Biochemist: How does an antibody grip a surface where acidic side chains sit among polar groups and small hydrophobic patches, when burying a charge means stripping away its water? That is the problem at this site on the HTH APSES-type domain-containing protein from Rhizopus.

The target is: MDLNHSRPSLNVVDWEHENTACYQIEARDICVSRRQDNDMVNCTKLLNLAGLSRTRREAILNDEGHRVVARVGSMALKGVWLPLDRAKYLAETYGLTDLLYPLLVNDPSNFLSSQSN

The starting antibody Fv is: VH: QVQLVQSGAEVKKPGASVKVSCRASGYTSTKSMSSWVRQAPGQGLEWMGWINLGSGRADYSQKLQGRVTMTTDTSTNTVYMELRTLQSDDTAVYYCARRIKDEDSKDPRHIKLVWGQGTTVTVSS VL: DVVMTQSPLSLPVTLGQPASISCRSSQSLLYSDGDMRLNWFQQGPGQSPRRLIYKASNRASGVPDRFSGSGSGTDFTLKISRVEAEDVGVYYCMQTLQLSYTFGGGTKVEIK

Backbone model:
């Protein structure tokens, strides 16, 4: 149970293989990332955060037309990446909008200093 | 092959701003990141921030947040760093660096970090 | 901010002999993928910096194999197995785990 712990904070991580930084939020031990270079979001991790079964996550992600699969990188960065508007839709659909808000706003950088510990 | 050429030395008064340019010759990919690092006289290196050339998104050091802006002009393959409200302790050599990756390479060793020659900025009354 | 502490501050060395530089971070630099987010840079007199080591132990392209990096968690070491005259300069470690990225204070390598 982690209902009384600190709010998830926004961080920046380097993805050297893709030559980009990513915005990243960790919640419930799951990291959800957004690429700074093209705004794609790791929706494998988003749906895992939503608590969906593997079968359900795969079915949802396989229906997305503009998906990119990343097979190299950390566990936090591997998975199926979708455009930001699709990630927002999935977050709204599965009740994650408030939890992921700093990641999904137009300019996440405004939240980097607010979560410094 | 890839060379970064920075704009020339600047002398400024406290309260002014400076904008340093960094142009890459012979490289046109927008899939790159550029960093800025400065070094005060006799001091160590200080990371200032970085920018994604394709998206124009930047992250800055907390110390400089609010005073620094990094921008790109992809048509000229140039990155700019502007530092506002200059104080005497902003006197430093300002370096740009560009991280370059061959898009066809899967070998991490094909990531190169190329440096500009440095730009001396002196802030004095 | 993650504080990076280097020792020694000055390292006089004899040509052909080994040299060792220490870097310690105020928190672990381990990222969730198992990589250490630690770089080493070299800056010769009057020169721009260049990257020597990334991810604590990987040599950057074009760096001679006499340079090696090691360490994990909070303690890192850069070694030069056989110092050459061109190795003079200041060496910096840098963490890239957490913004703001931070350098160590530097270790000046000089030939005796």
């Amino acid at each position: 149970m982690d209902l009384n712990h600190s709010r998830p904070s926004l961080n920046v991580v380097d993805w050297e293989h893709e030559n980009t930084a990513c915005y990243q939020i960790e919640a419930r031990d799951i990291c959800v990332s957004r690429r700074q270079d093209n705004d794609m979001v790791n929706c494998t991790k988003l749906l895992n955060l939503a608590g969906l079964s593997r079968t359900r996550r795969e079915a949802i992600l396989n229906d997305e037309g503009h998906r990119v699969v990343a097979r190299v990188g950390s566990m936090a960065l591997k998975g199926v990446w979708l455009p930001l508007d699709r990630a927002k839709y999935l977050a709204e659909t599965y009740g994650l909008t408030d939890l992921l808000y700093p990641l999904l706003v137009n300019d996440p950088s405004n939240f980097l200093s607010s979560q410094s510990n | 092959q890839v060379q970064l050429v920075q704009s020339g030395a600047e002398v400024k008064k406290p309260g002014a701003s400076v904008k340093v340019s960094c142009r890459a010759s012979g490289y046109t990919s927008t899939k790159s990141m550029s960093s800025w690092v400065r070094q005060a006289p006799g001091q160590g290196l200080e990371w200032m921030g970085w920018i994604n050339l394709g998206s124009g998104r930047a992250d800055y050091s907390q110390k400089l947040q609010g005073r620094v802006t990094m921008t790109t002009d992809t048509s000229t393959n140039t990155v700019y760093m502007e530092l506002r409200t200059l104080q005497s302790d902003d006197t430093a050599v300002y370096y740009c660096a560009r991280r370059i990756k061959d898009e066809d390479s899967k070998d991490p060793r094909h990531i190169k970090l190329v440096w500009g020659q440095g730009t001396t900025v002196t802030v004095s009354s | 901010d993650v504080v990076m502490t280097q020792s020694p501050l000055s390292l006089p060395v004899t040509l052909g002999q080994p040299a060792s530089i220490s870097c310690r971070s105020s928190q672990s630099l381990l990222y969730s993928d198992g990589d250490m987010r630690l770089n080493w840079f070299q800056q010769g007199p009057g020169q721009s910096p260049r990257r020597l080591i990334y991810k604590a132990s990987n040599r950057a392209s074009g760096v001679p194999d006499r340079f090696s990096g090691s360490g994990s968690g909070t303690d890192f070491t850069l070694k030069i197995s056989r110092v050459e005259a061109e190795d003079v300069g200041v060496y910096y470690c840098m963490q890239t785990l957490q913004l703001s990225y931070t350098f160590g204070g530097g270790t000046k390598v000089e030939i005796k």

Structural biologist: The structures and binding effects, however believable, are computed rather than measured. H: and L: mark the heavy and light chains, target residues have no prefix, and numbering is sequential along each chain.

Biochemist: What do L:S32->D and L:L99->I do together?

Structural biologist: L:S32 grazes S74, and L:L99 in CDR-L3 rests against V12. The mutant is predicted to bind far worse, with no reliable placement on the target. Isoleucine's branch near the backbone may suit V12 poorly, but neither swap is isolated.

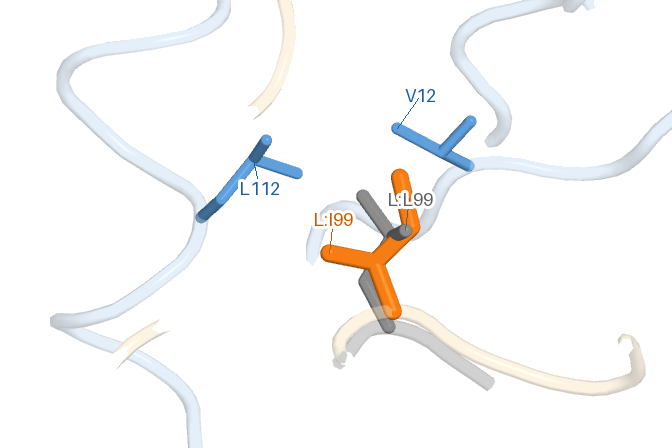
L:L99->I is overlaid on the starting pose near V12 and L112, with the old side chain gray, the new one orange and target residues blue. Here and below, any dashes link polar atoms that lie close in one sampled model; only those that persist from model to model count as bonds in the text.

Biochemist: And L:D33->E with L:L99->A?

Structural biologist: L:D33 in CDR-L1 lies against S74, and the leucine against V12. Predicted affinity falls steeply, and no dependable pose emerges. Alanine may be too short to cover the valine, though the longer acid could also matter.

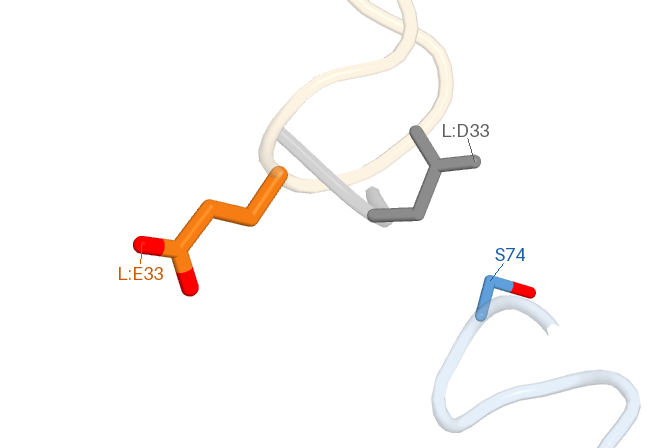
L:D33->E is overlaid on the starting pose beside S74.

Biochemist: What about H:S32->G, H:K106->Y, H:P108->L and L:S32->D?

Structural biologist: H:S32 brushes N19 and L:S32 brushes S74, while the two CDR-H3 residues make no lasting contact. This mutant comes out ahead in the prediction and becomes the parent sequence. H:L108 now lies against E16 and H17, and L:D32 hydrogen-bonds to S74; H:G32 and H:Y106 only skim the target. Either new contact could help. Since L:S32->D is tolerated here, suspicion for the earlier loss shifts toward L:L99->I.

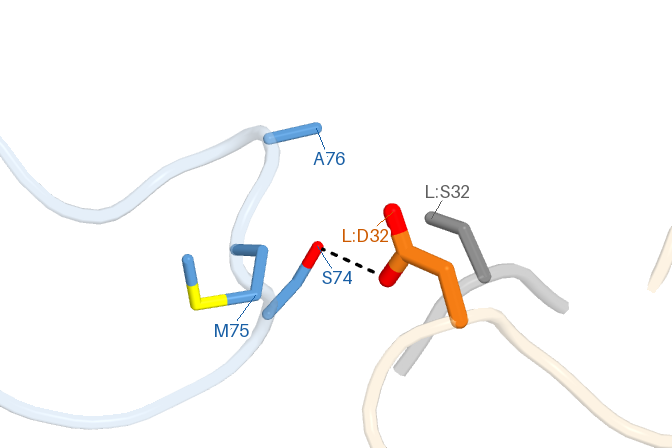
L:S32->D is shown with S74, M75 and A76.

Biochemist: How do H:M33->L and H:N52->I fare?

Structural biologist: H:M33 contacts T20 and A21; H:N52 in CDR-H2 hydrogen-bonds to T20 and touches D37. The pair is predicted to be beneficial, and both swaps join the parent sequence. H:I52 nestles against Q36 and D37, while H:L33 merely grazes N19. Nonpolar packing may be worth more here than a hydrogen bond that competes with water, although the credit cannot be divided.

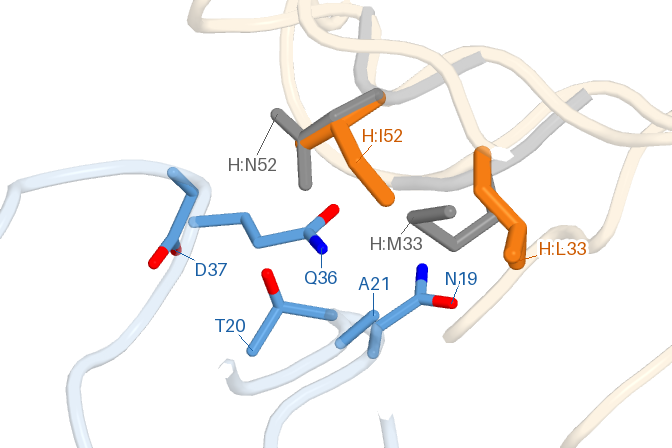
H:N52->I and H:M33->L appear with N19, T20, A21, Q36 and D37.

Biochemist: What happens with H:G54->L and H:R57->G?

Structural biologist: H:G54 has no regular partner. H:R57 lies along Y23 and Q36, bonds to the Q36 backbone and forms a salt bridge with D39, despite the positive R34 nearby. The change is computed to be strongly unfavorable. Glycine loses those contacts, and H:L54 scarcely reaches D37, so removing the arginine is the likelier cause.

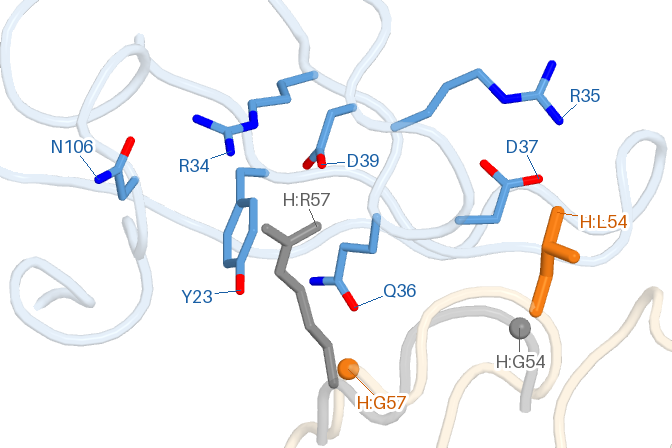
H:R57->G and H:G54->L are shown with Y23, R34, Q36, D37 and D39.

Biochemist: And L:D33->S with L:L99->W?

Structural biologist: In the parent sequence, L:D33 touches G73 and L:L99 touches V12. The pair is predicted to be about neutral and is not kept. Serine lets go of the target, while tryptophan covers V12, reaches L112 and makes a backbone hydrogen bond with N11. There seems to be room for a large ring, but losses elsewhere, including the salt bridge from L:K55 to E16, may offset the gains.

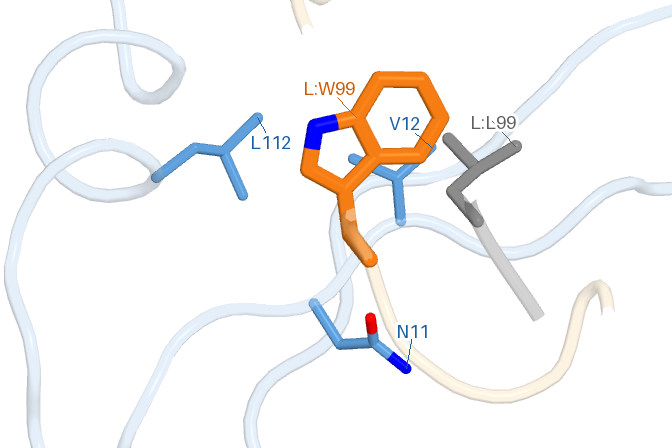
L:L99->W is shown with N11, V12 and L112.

Biochemist: What of H:S55->P and H:Y106->D?

Structural biologist: H:S55 hydrogen-bonds to the Q36 backbone and leans on D37; H:Y106 just brushes H17. Predicted affinity falls. Proline keeps the D37 contact but has no hydroxyl for the bond. That may explain it, as may adding an aspartate near an acidic surface.

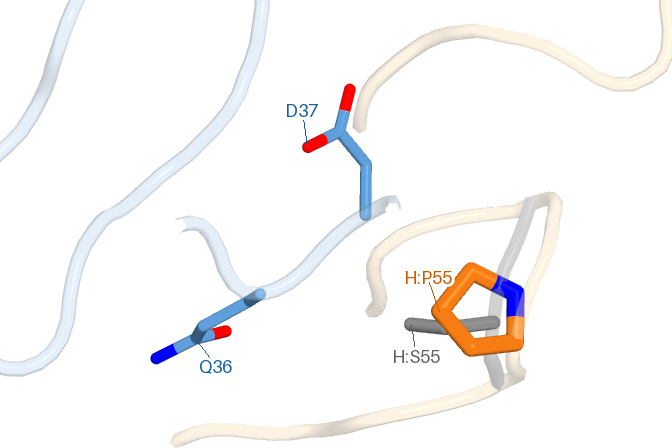
H:S55->P appears beside Q36 and D37.

Biochemist: How about H:R99->H with L:Y101->F?

Structural biologist: H:R99 in CDR-H3 forms a salt bridge with D14, lies against E16 and N19, and hydrogen-bonds to N19. L:Y101 lightly touches D14. The mutant comes out far behind in the prediction, without a trustworthy pose. Histidine is shorter and mostly uncharged, so it probably cannot replace arginine between those acids.

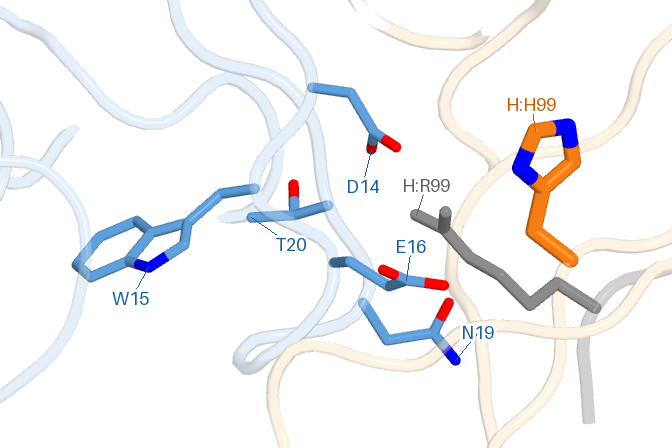
H:R99->H is overlaid on the parent pose near D14, E16 and N19.

Biochemist: Suppose H:W50->L, H:R57->Y, L:Y31->L and L:Y101->R come together?

Structural biologist: H:W50 covers D14 and A21, H:R57 engages Y23, Q36 and D39, L:Y31 meets S74, and L:Y101 skims D14. This combination is predicted to bind much worse. The antibody shifts, and neither leucine holds a contact. H:Y57 finds V12, Q36 and L112, and L:R101 pairs with D14, but these apparently cannot make up for the lost aromatic packing and D39 salt bridge.

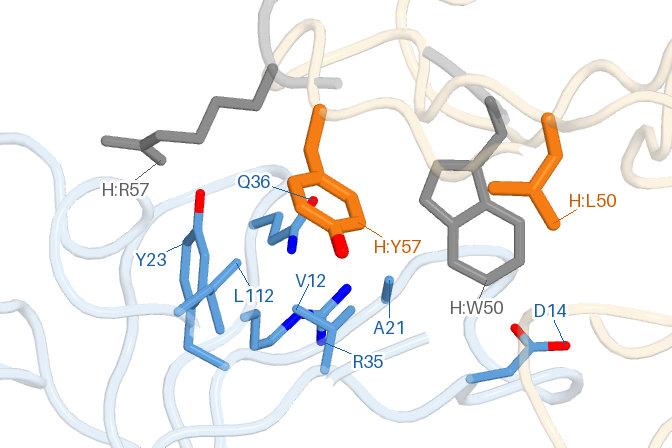
H:R57->Y and H:W50->L are shown with V12, D14, A21, Q36 and L112.

Biochemist: What do H:D59->H and H:Y106->F give?

Structural biologist: H:D59 touches V12 and hydrogen-bonds to Q36, while H:Y106 grazes H17. The swaps are computed to be unfavorable. Histidine preserves the aspartate's contacts and phenylalanine leaves H17, which explains little. Indirect losses, such as H:L108 parting from E16, may contribute.

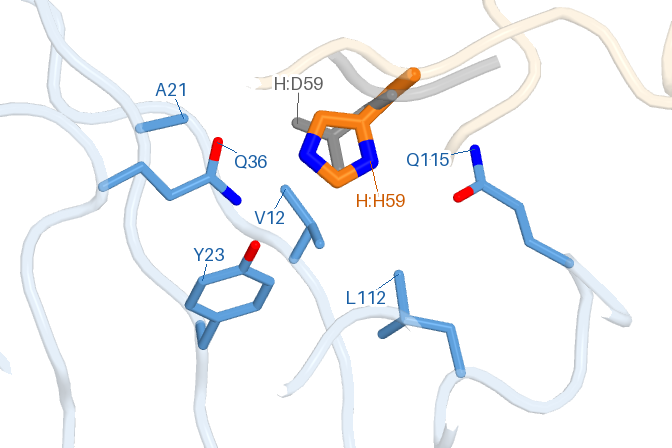
H:D59->H appears with V12, Y23, Q36 and L112.

Biochemist: And H:R57->Y, H:R99->Y, L:D32->R and L:R37->S?

Structural biologist: H:R57 pairs with D39 and H:R99 with D14. L:D32 bonds to S74 and the M75 backbone, and L:R37 brushes D14. Predicted affinity falls sharply, and the complex has no credible arrangement. Removing the arginines that meet target acids is a plausible cause, though any of these swaps could contribute.

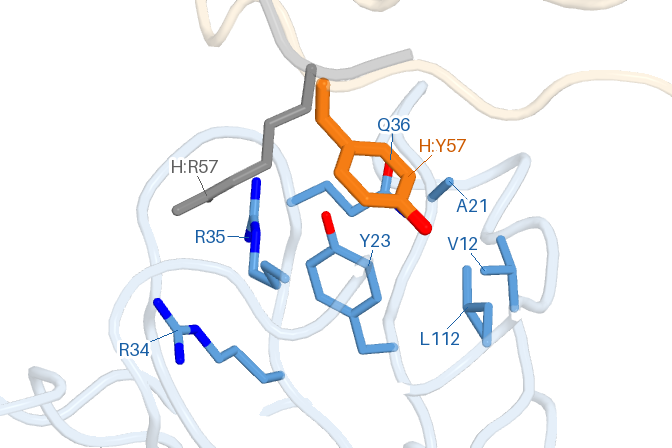
H:R57->Y is overlaid on the parent pose near Y23, R34 and Q36.

Biochemist: What follows from H:G32->P and L:D32->S?

Structural biologist: H:G32 in CDR-H1 hardly touches N19, while L:D32 holds the loop at S74 and M75. The mutant is predicted to be strongly deleterious. Proline still skims N19, but serine loses the loop. Aspartate's carboxylate probably accepts hydrogen bonds that serine cannot reach, and proline may also strain its own loop.

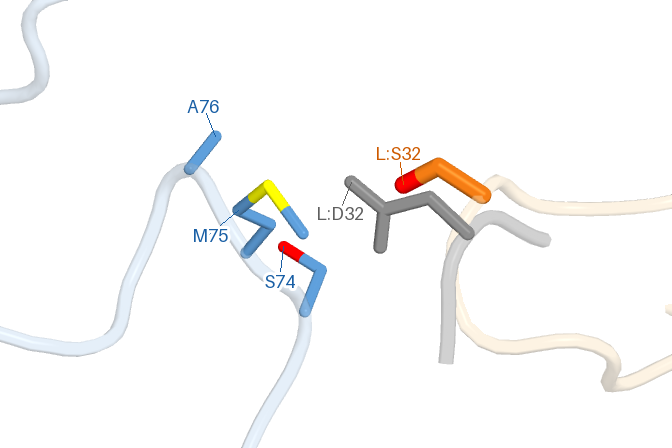
L:D32->S is shown with S74, M75 and A76.

Biochemist: How does H:L33->N with H:R99->M turn out?

Structural biologist: H:L33 only brushes N19, whereas H:R99 engages D14, E16 and N19. The mutant is predicted to bind far worse, and its position is unresolved. Methionine offers length without charge, again suggesting that arginine's charged tip matters.

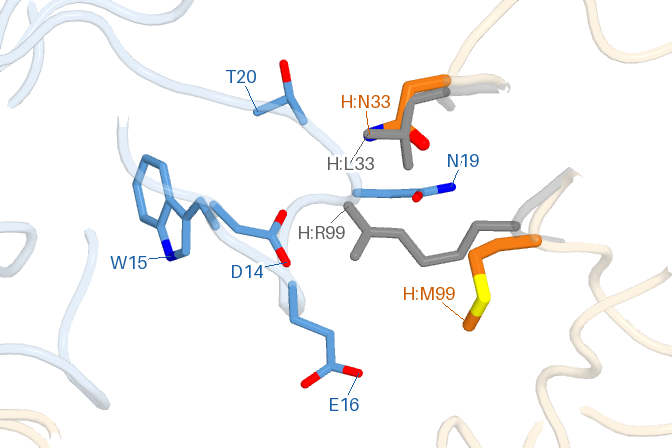
H:R99->M and H:L33->N are overlaid on the parent pose near D14, E16, N19 and T20.

Biochemist: And H:L113->D with L:D32->S?

Structural biologist: H:L113 in CDR-H3 has no stable target contact; L:D32 bonds to S74 and M75. This pair comes out behind in the prediction. H:D113 finds no partner, and serine merely grazes A76. Both mutants with this serine lose the loop's hydrogen bonds, which points to a shared cause, while their other swaps presumably set how large the loss is.

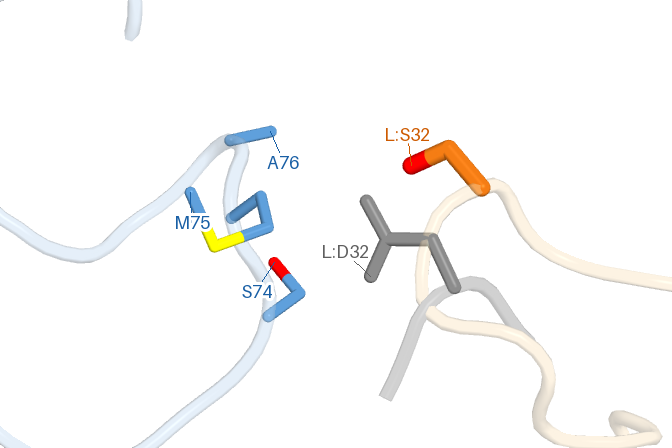
L:D32->S appears beside S74, M75 and A76.

Biochemist: What about H:I52->F, H:G54->S, H:S55->A and L:R37->G?

Structural biologist: H:I52 and H:S55 sit against Q36 and D37, H:G54 is free, and L:R37 skims D14. The set is computed to be highly unfavorable. Phenylalanine contacts T20, A21 and Q36, H:S54 brushes D37, and alanine loses the bond to the Q36 backbone. L:G37 makes no contact, and L:Y31 and L:D32 release S74, so the damage may involve both chains.

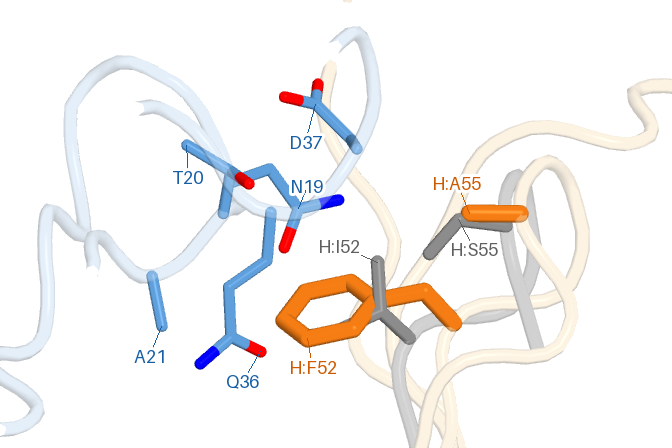
H:I52->F and H:S55->A are shown with T20, A21, Q36 and D37.

Biochemist: And H:I111->G with L:Y31->I?

Structural biologist: H:I111 rests on E16, and L:Y31 on S74. Predicted affinity falls a long way, with no convincing pose. Glycine removes packing and may loosen CDR-H3, while isoleucine lacks tyrosine's flat face; either could be responsible.

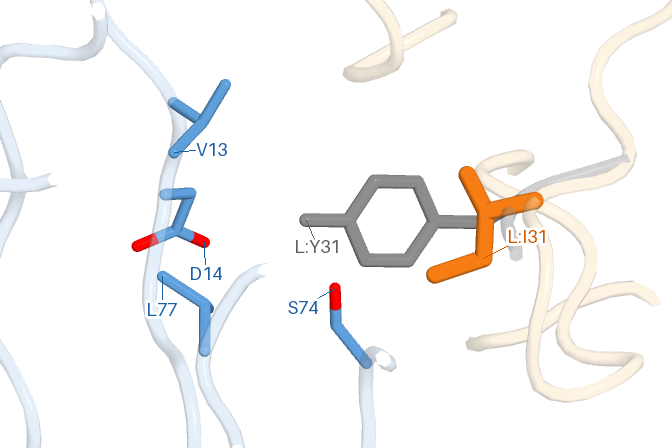
L:Y31->I is overlaid on the parent pose near V13, D14, S74 and L77.

Biochemist: Which design leads overall?

Structural biologist: The one carrying H:S32->G, H:M33->L, H:N52->I, H:K106->Y, H:P108->L and L:S32->D. It is predicted to bind better than the start, with a confidently modelled interface.

Its sequence is: VH: QVQLVQSGAEVKKPGASVKVSCRASGYTSTKGLSSWVRQAPGQGLEWMGWIILGSGRADYSQKLQGRVTMTTDTSTNTVYMELRTLQSDDTAVYYCARRIKDEDSYDLRHIKLVWGQGTTVTVSS VL: DVVMTQSPLSLPVTLGQPASISCRSSQSLLYDDGDMRLNWFQQGPGQSPRRLIYKASNRASGVPDRFSGSGSGTDFTLKISRVEAEDVGVYYCMQTLQLSYTFGGGTKVEIK

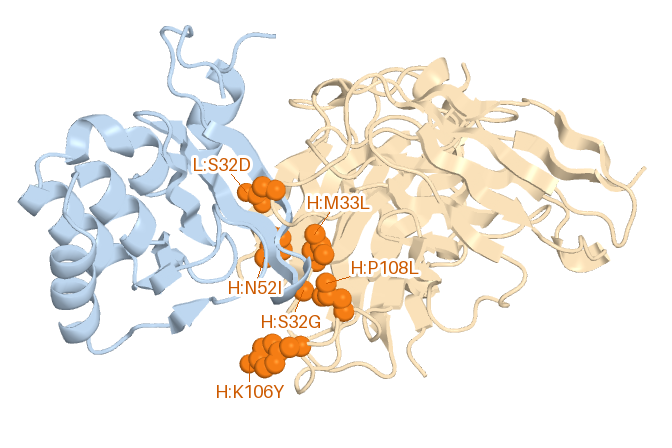
The final complex has the target in pale blue and the antibody in pale orange, with side chains that differ from the start as orange spheres.

Biochemist: So what does this target want from a binder?

Structural biologist: The predictions favor positive partners for its acids: H:R99 for D14, H:R57 for D39 and L:K55 for E16. Around them they favor bulky packing groups, with H:W50 over D14 and A21, H:I52 against Q36 and D37, H:L108 and H:I111 by E16, and L:Y31 on S74. V12 suits leucine at L:99, with tryptophan apparently tolerated. Short polar side chains supply hydrogen bonds, H:S55 and H:D59 to Q36, and L:D32 to S74 and M75.

They disfavor replacing those arginines, trimming the packing groups, putting isoleucine or alanine at L:99, and giving up the bonds from H:S55 or L:D32. Because every mutant combines swaps, each preference at a single position remains an inference.